Reading a minibinder's interface with a phosphoesterase

The starting design is a 71-residue minibinder that lays two helices and their connecting loop against its target, a phosphoesterase or possibly one domain of it.

Target sequence: MLIGIISDTHDRLEAIAKAVSKLNELKVEMVIHCGDFISPFVVRELGKLNCKLIGVFGNNDGDKYTLTQKFSSVGFQLHDGPHTIEIDGLRVLILHGYRSPEMTVNIAYKLAETGKYDIVAYGHTHKYDKQKIGDTLVLNPGEVCGYLTHMSTMMILDTKRMEVKKITL

Starting design: MLPGESKPEWFDRISNLNYRVAKPQLPDPTDADLRRYERNFELLYAEAIRQGGGQSDAELVALIRRIMRAN

Predicted starting complex, target first:
């Protein structure tokens, strides 16, 4: 199963459009969004995905009612993080992050050390990260918006091979 | 950035304030409205960096409103 993983889109509609176009071209079967959308209007571009999206709210996603309503209208789900889902028999924990980048990474890594998850996907730091801790993959797709790192990135996860590809947009 | 504020935390603060102050108010904003909103954030981001990033929330709101009036 091919899964797109994106985060930190921050209303950058041009970057979101490029991400959506690439995800559709690659025929991903689901998209995970690790938070910081920000405005409900991003659904205008994210809604062009040919697959479903599941996301968690980030630090900037204060308009949760309108975000949930707009995303629900296109069949997408948004949850308060941390949120656990099962995809292709894999236990996936999705979170955004909390406060400093150091605290966020420490939390994600400690959660991976529990051995309760096959995948821990997180955002907030805007920094691309791929680690294996025990049998758990810890994944941060970087930022779609590209403001902080000057790189727009996302991940493609192949659940059958447990392989992750970085996509630079 | 404020003392003790990381770059992602600073970016969250400026992004959040911009959304709350400058978001399009119409039920269905046009593509032009959304492009103006996006461009105005780019101007805000550049100006906040030029000023050294130590702005209070009130100073950022004033800057956001100034950019909106000029554009």
């Amino acid at each position: 199963m091919l899964i797109g993983i994106i985060s930190d889109t921050h209303d950058r509609l041009e970057a979101i459009a490029k991400a959506v176009s690439k995800l559709n071209e690659l025929k991903v079967e689901m998209v995970i969004h690790c938070g910081d959308f920000i405005s409900p209007f991003v659904v205008r571009e994210l809604g062009k995905l040919n697959c479903k999206l599941i996301g968690v709210f980030g630090n900037n996603d204060g308009d949760k009612y309108t975000l949930t309503q707009k995303f629900s209208s296109v069949g997408f789900q948004l949850h308060d993080g941390p949120h656990t889902i099962e995809i292709d028999g894999l236990r996936v924990l999705i979170l955004h992050g909390y406060r400093s980048p150091e605290m966020t990474v420490n939390i994600a890594y400690k959660l991976a050390e529990t051995g309760k998850y096959d995948i821990v996907a997180y955002g907030h730091t805007h920094k691309y990260d791929k680690q294996k801790i025990g049998d758990t993959l810890v994944l941060n797709p970087g930022e779609v918006c590209g403001y902080l790192t000057h790189m727009s990135t996302m991940m493609i996860l192949d659940t059958k091979r447990m392989e992750v590809k970085k996509i630079t947009l | 950035m404020l003392p003790g504020e990381s770059k992602p935390e600073w970016f969250d603060r400026i992004s959040n304030l911009n959304y709350r102050v400058a978001k399009p108010q119409l039920p269905d904003p046009t593509d032009a409205d959304l492009r103006r909103y996006e461009r105005n954030f780019e101007l805000l981001y550049a100006e906040a960096i030029r000023q050294g990033g130590g702005q209070s929330d009130a100073e950022l709101v004033a800057l956001i409103r100034r950019i909106m009036r000029a554009n």

The binder's first helix runs past the target's His10, Asn60 and Leu148, the loop crosses the target's Phe41 and Arg44, and the second helix meets the target's Asp11, Leu13 and Tyr147. Every structure and outcome here is a computed prediction, untested by experiment. Each candidate is made from the working design, the best so far, and compared with it.

Is Y37K a gain, a loss or neutral for predicted binding? A loss. Tyr37, in the binder's second helix, rests against the target's Asp11 and hydrogen-bonds to it. Lysine offers a complementary charge but only grazes that aspartate, and the binder's Glu38 loses its hydrogen bond to the backbone of the target's Leu13. A rigid ring probably positions a hydrogen-bond donor better than a flexible chain does.

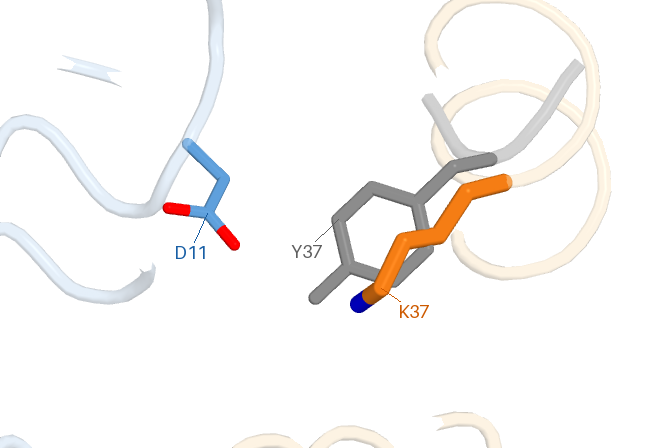
Y37K beside the target's Asp11, with the old side chain in gray, the new one in orange and target residues in blue. The close-ups each come from a single predicted structure, whose polar contacts are dashed; the text counts only contacts that most of the models share.

Is S56D predicted to bind better, worse or the same? Better, so it joins the working design. Neither serine nor aspartate at this binder loop position keeps steady contact with the target. Elsewhere, the binder's Tyr19 replaces its Pro24 against the target's Phe41, and the binder's Glu42 loses a salt bridge to the target's Arg12. These shifts do not clearly explain the gain.

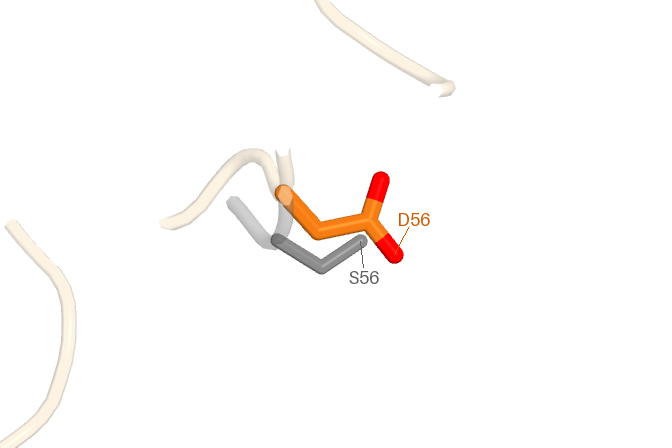
S56D, with no target residue near enough to draw.

How does a candidate with P8N and L34M compare in predicted affinity? It falls short. Pro8, in the binder's first helix, nestles against the target's Pro101, His124 and Thr125, whereas asparagine hydrogen-bonds to the backbone of the latter two. In the binder's second helix, Met34 keeps leucine's partners, the target's Leu13, Phe41 and Arg44. Losing proline's snug fit is a plausible cause, though either edit could contribute.

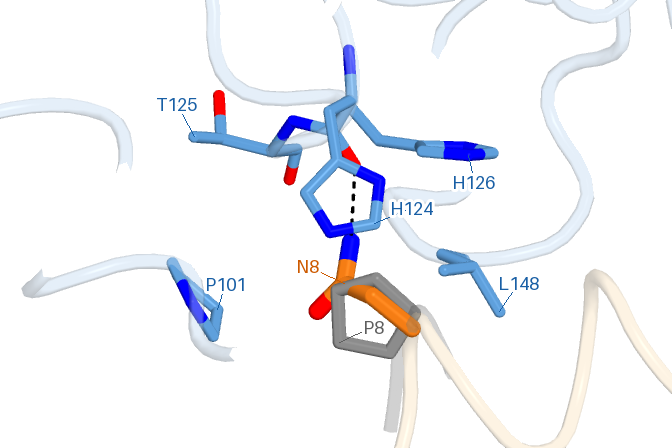
P8N among the target's Pro101, His124, Thr125, His126 and Leu148.

Would dropping E42R mean missing a better binder? No, its predicted binding is about the same, and it is set aside. Glutamate and arginine at this second-helix position both lean on the target's Tyr147, although the binder's Tyr45 loses touch with the target's Leu148. Charge seems to matter little here.

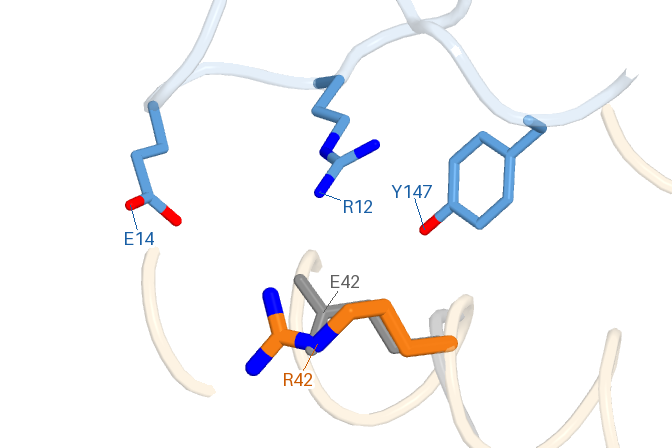
E42R near the target's Arg12, Glu14 and Tyr147.

Do E9D and Y45I together make a predicted gain, a loss or no difference? A large loss. In the binder's first helix, Glu9 lies along the target's Arg99, while the shorter aspartate hydrogen-bonds to the target's His124 instead. In the second helix, isoleucine still touches the target's Tyr147 but gives up Tyr45's hydrogen bond to that residue's backbone and its contact with the target's Leu148. The binder's Lys23 also loses a salt bridge to the target's Asp63. New contacts elsewhere evidently do not compensate.

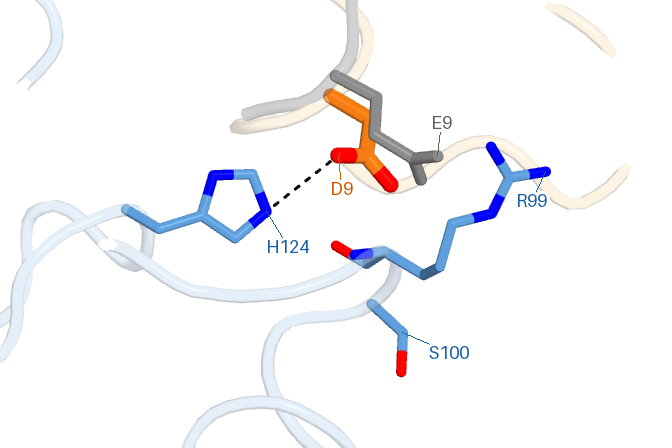
E9D near the target's Arg99, Ser100 and His124.

With K7L and N16V, is predicted binding better, worse or the same? Better, and both first-helix edits are carried forward. The binder's Leu7 meets the target's Leu148, as lysine did, and Val16 keeps asparagine's contact with the target's Asn60 while adding the target's Ile38. Nonpolar side chains plausibly suit these greasy neighbours, but the credit belongs to the pair.

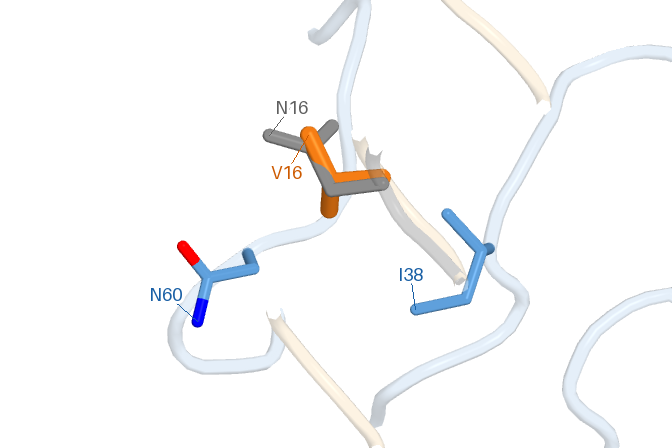
N16V beside the target's Ile38 and Asn60.

Where do E9Q and F11T leave predicted affinity? Far below the working design's. The binder's Glu9 now forms a salt bridge with the target's Arg99, which neutral glutamine only brushes. Phe11, in the binder's first helix, fits among the target's His10, His126, Cys145, Tyr147 and Leu148, of which the small threonine reaches only Leu148. The broken charge pair and the emptied pocket may both be costly.

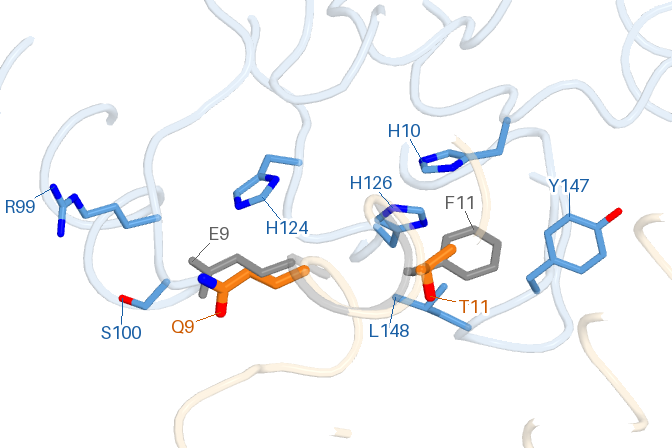
F11T and E9Q near the target's His10, Arg99, His126, Tyr147 and Leu148.

Would passing over D12T sacrifice a better binder? No, predicted binding declines sharply, and the candidate cannot be placed reliably on the target. Asp12, in the binder's first helix, touches the target's Asn60 and sits near the target's Asp8 and Asp36. Removing that apparent repulsion might seem helpful, so the contacts leave this result unexplained.

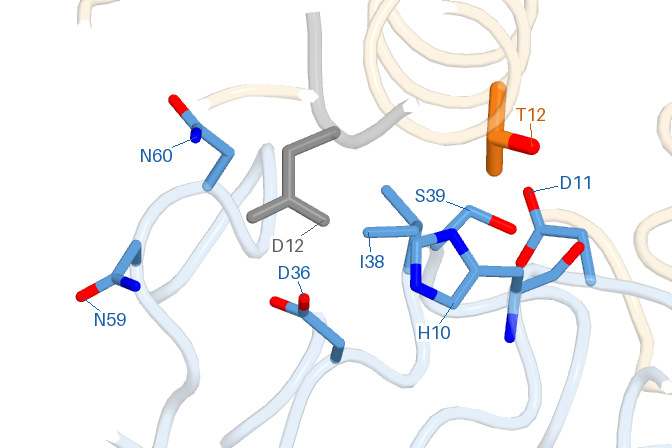
D12T laid onto the working design's pose, near the target's His10, Asp36, Asn59 and Asn60.

Does S6G count as a gain, a loss or neutral in the prediction? A loss. Ser6, in the loop before the binder's first helix, merely skims the target's Arg99, Ser100 and Pro101, and glycine makes no lasting contact. The binder's Pro8 also leaves the target's Thr125, and its Glu9 leaves the target's Arg99. Glycine's flexibility may loosen the start of the helix.

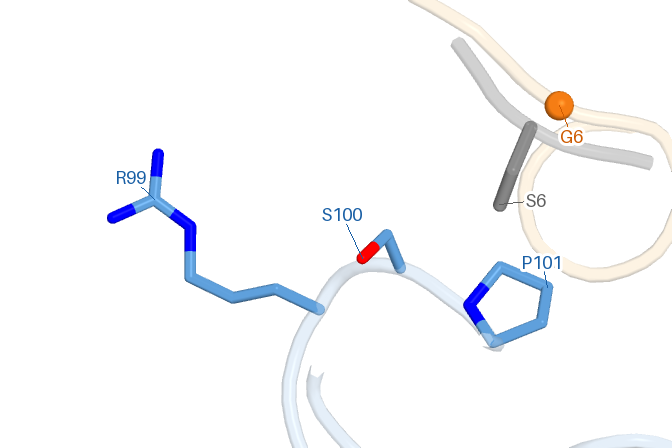
S6G near the target's Arg99, Ser100 and Pro101.

Is a candidate carrying F11Y and T30E expected to bind better, worse or the same? Much worse. The binder's Tyr11 keeps phenylalanine's partners, and loop position 30 only grazes the target's Arg44 with either side chain. The salt bridge from the binder's Glu9 to the target's Arg99 disappears. The pocket may dislike an added hydroxyl, but the contacts hardly account for so large a drop.

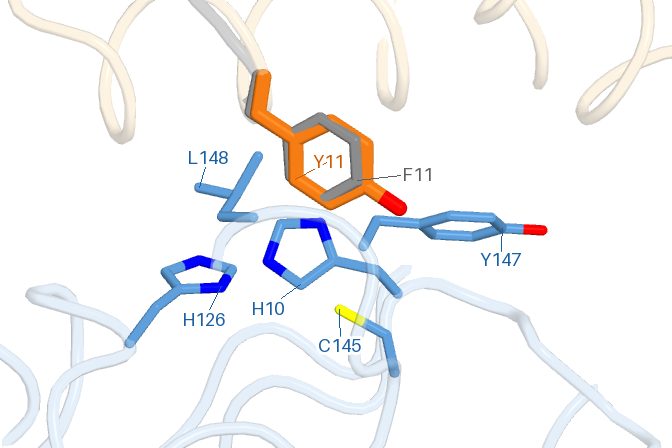
F11Y among the target's His10, His126, Cys145, Tyr147 and Leu148.

How does R35M measure up in predicted affinity? It closely matches the working design, which stays unchanged. Neither side chain at this second-helix position engages the target steadily, which probably explains why the charge is dispensable.

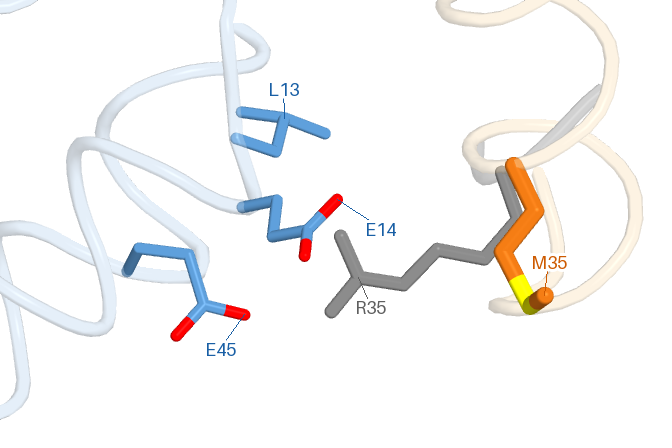
R35M with the target's Leu13, Glu14 and Glu45.

Would discarding F11Q with S15R mean losing a stronger binder? No, predicted binding is far weaker, with no dependable pose. The binder loses both its pocket-filling Phe11 ring and its first-helix Ser15, which hydrogen-bonds to the target's His10 and touches the target's Ile38. Glutamine may fill the pocket poorly, and arginine may be too bulky for serine's place.

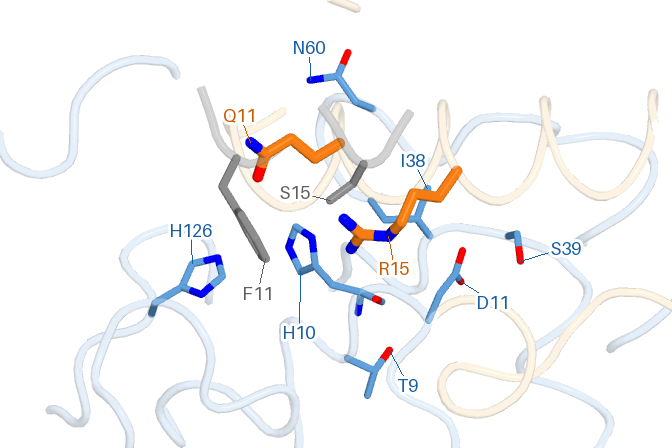
F11Q and S15R laid onto the working design's pose, near the target's His10, Ile38, Asn60 and His126.

Is D31Q a predicted gain, a loss or neutral? A large loss, and the candidate's placement becomes uncertain. Asp31, at the start of the binder's second helix, forms a salt bridge with the target's Arg44. Glutamine lacks the charge, so this single edit suggests that the pairing is an important anchor.

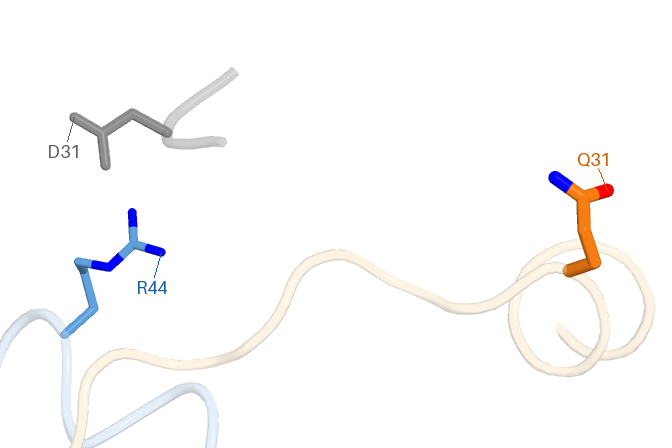
D31Q laid onto the working design's pose, beside the target's Arg44.

Do L26N and R35I make predicted binding better, worse or the same? Far worse. Leu26, in the binder's connecting loop, covers the target's Phe41, a contact the polar asparagine abandons. Binder position 35 remains free of steady contacts. The binder's Lys23 and Pro24 move onto that phenylalanine and its Asp28 pairs with the target's Arg44, while salt bridges to the target's Arg99 and Asp63 vanish. Since methionine is tolerated at 35, L26N is the likelier cause, though isoleucine is not tested alone.

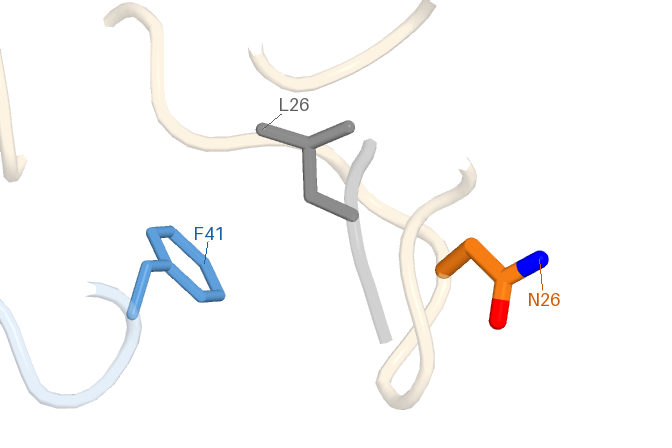
L26N beside the target's Phe41.

How does Y37A compare in expected affinity? It falls far short, with no trustworthy pose. The binder's Tyr37 now touches the target's Phe41 as well as hydrogen-bonding to the target's Asp11, and alanine is too short for either role. Together with the lysine result, this suggests that the site wants both ring and hydroxyl.

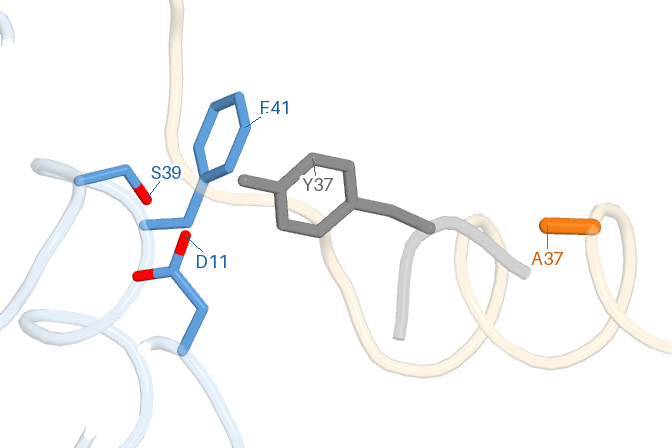
Y37A laid onto the working design's pose, near the target's Asp11, Ser39 and Phe41.

Would leaving out V16N with E42P forfeit a better binder? No, predicted binding drops steeply and the pose is in doubt. The binder's Val16, against the target's Ile38 and Asn60, reverts to an asparagine that earlier designs accommodate. Its Glu42, against the target's Tyr147, tolerates arginine, but proline lacks the backbone hydrogen a helix needs. Distortion of the second helix is therefore the stronger suspect.

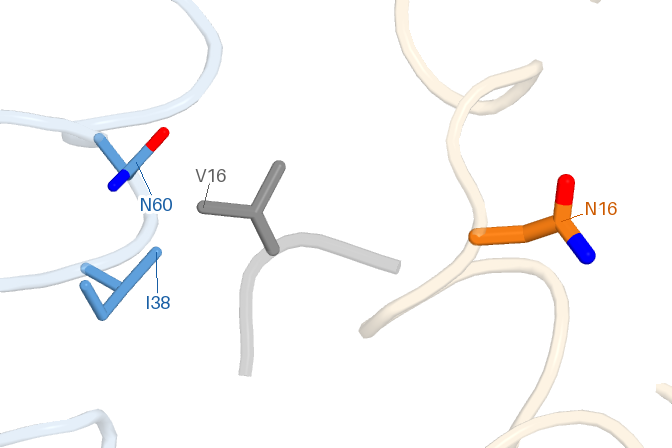
V16N laid onto the working design's pose, beside the target's Ile38 and Asn60.

For predicted binding, is L34E a gain, a loss or neutral? A loss. The binder's Leu34 sits among the target's Leu13, Phe41 and Arg44. Glutamate still touches the phenylalanine and forms a salt bridge with the arginine, but loses the leucine. The new charge pair apparently cannot repay the lost nonpolar packing.

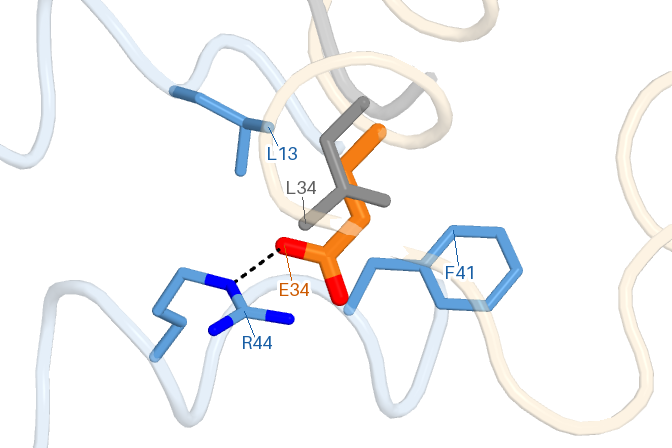
L34E among the target's Leu13, Phe41 and Arg44.

Is F41M with Y45D predicted to be better, worse or the same? Far worse, and no binding position is established with confidence. The binder's own Phe41 and Tyr45, both in the second helix, flank the target's Tyr147, with Tyr45 also reaching the target's Leu148. Replacing both rings probably dismantles this aromatic cluster, though the two effects cannot be separated.

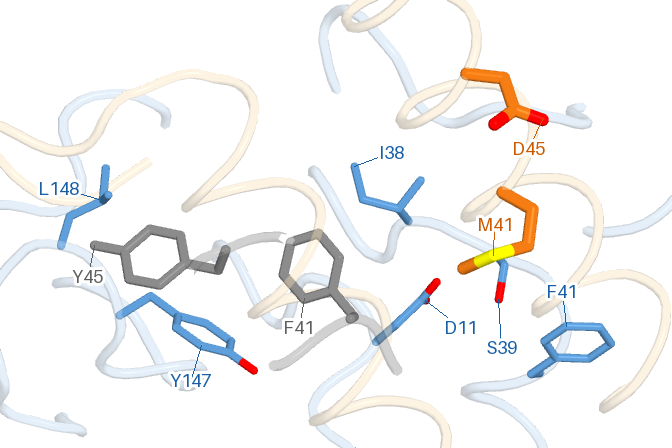
Y45D and F41M laid onto the working design's pose, near the target's Asp11, Tyr147 and Leu148.

How does F41H alone fare in predicted affinity? It falls short. The binder's Phe41 presses on the target's Tyr147, whereas histidine only brushes that residue and the target's His10 and Asp11. The binder's Tyr45 loses its hydrogen bond to the target's backbone, and its Phe11 leaves the target's Cys145. Despite new polar contacts elsewhere, the smaller, more polar ring seems to support the cluster less well.

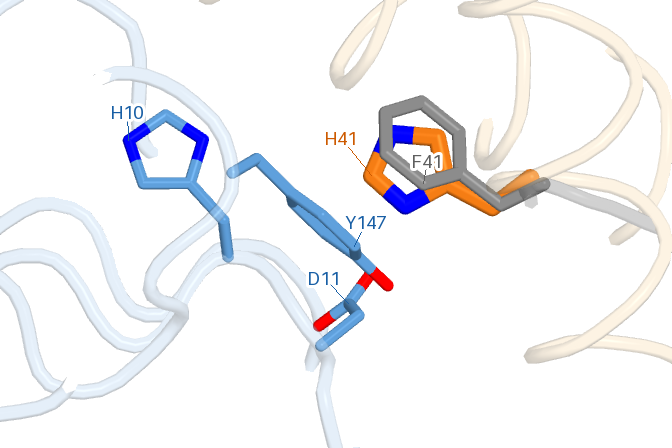
F41H near the target's His10, Asp11 and Tyr147.

The best design overall carries S56D, K7L and N16V. It is predicted to bind far better than the starting design, and its interface is modelled with confidence.

Final design: MLPGESLPEWFDRISVLNYRVAKPQLPDPTDADLRRYERNFELLYAEAIRQGGGQDDAELVALIRRIMRAN

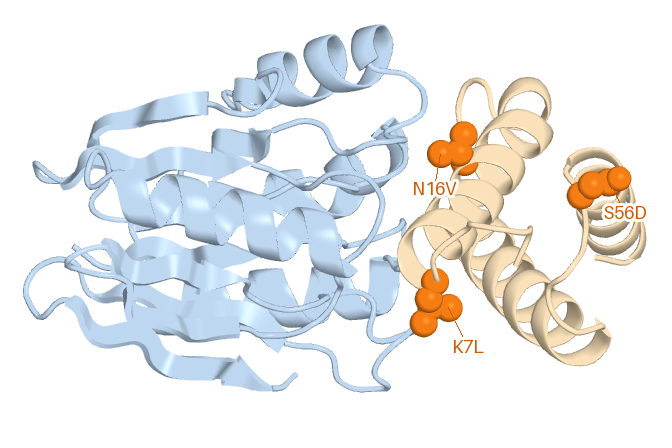
The final complex, with the target in pale blue, the binder in pale orange and side chains that differ from the start as orange spheres.

For this target, the predictions favor an aromatic core in the binder: Phe11 in the pocket by the target's His10 and His126, Phe41 and Tyr45 against the target's Tyr147, and Tyr37 bonded to the target's Asp11. Around it, they favor nonpolar side chains at binder positions 7, 16, 26 and 34, facing the target's Leu148, Ile38, Phe41 and Leu13 respectively. The evidence for positions 7, 11, 16, 26 and 45 comes from paired edits and is less direct.

The predictions also favor the binder's Asp31 opposite the target's Arg44 and, more tentatively, its Glu9 opposite the target's Arg99. The binder's Asp12 and Asp56 are preferred for reasons the contacts do not reveal, while positions 35 and 42 each accept a change of charge. The predictions weigh against shrinking the rings, trading nonpolar packing for polar contacts, and putting glycine at binder position 6 or, probably, proline within the second helix.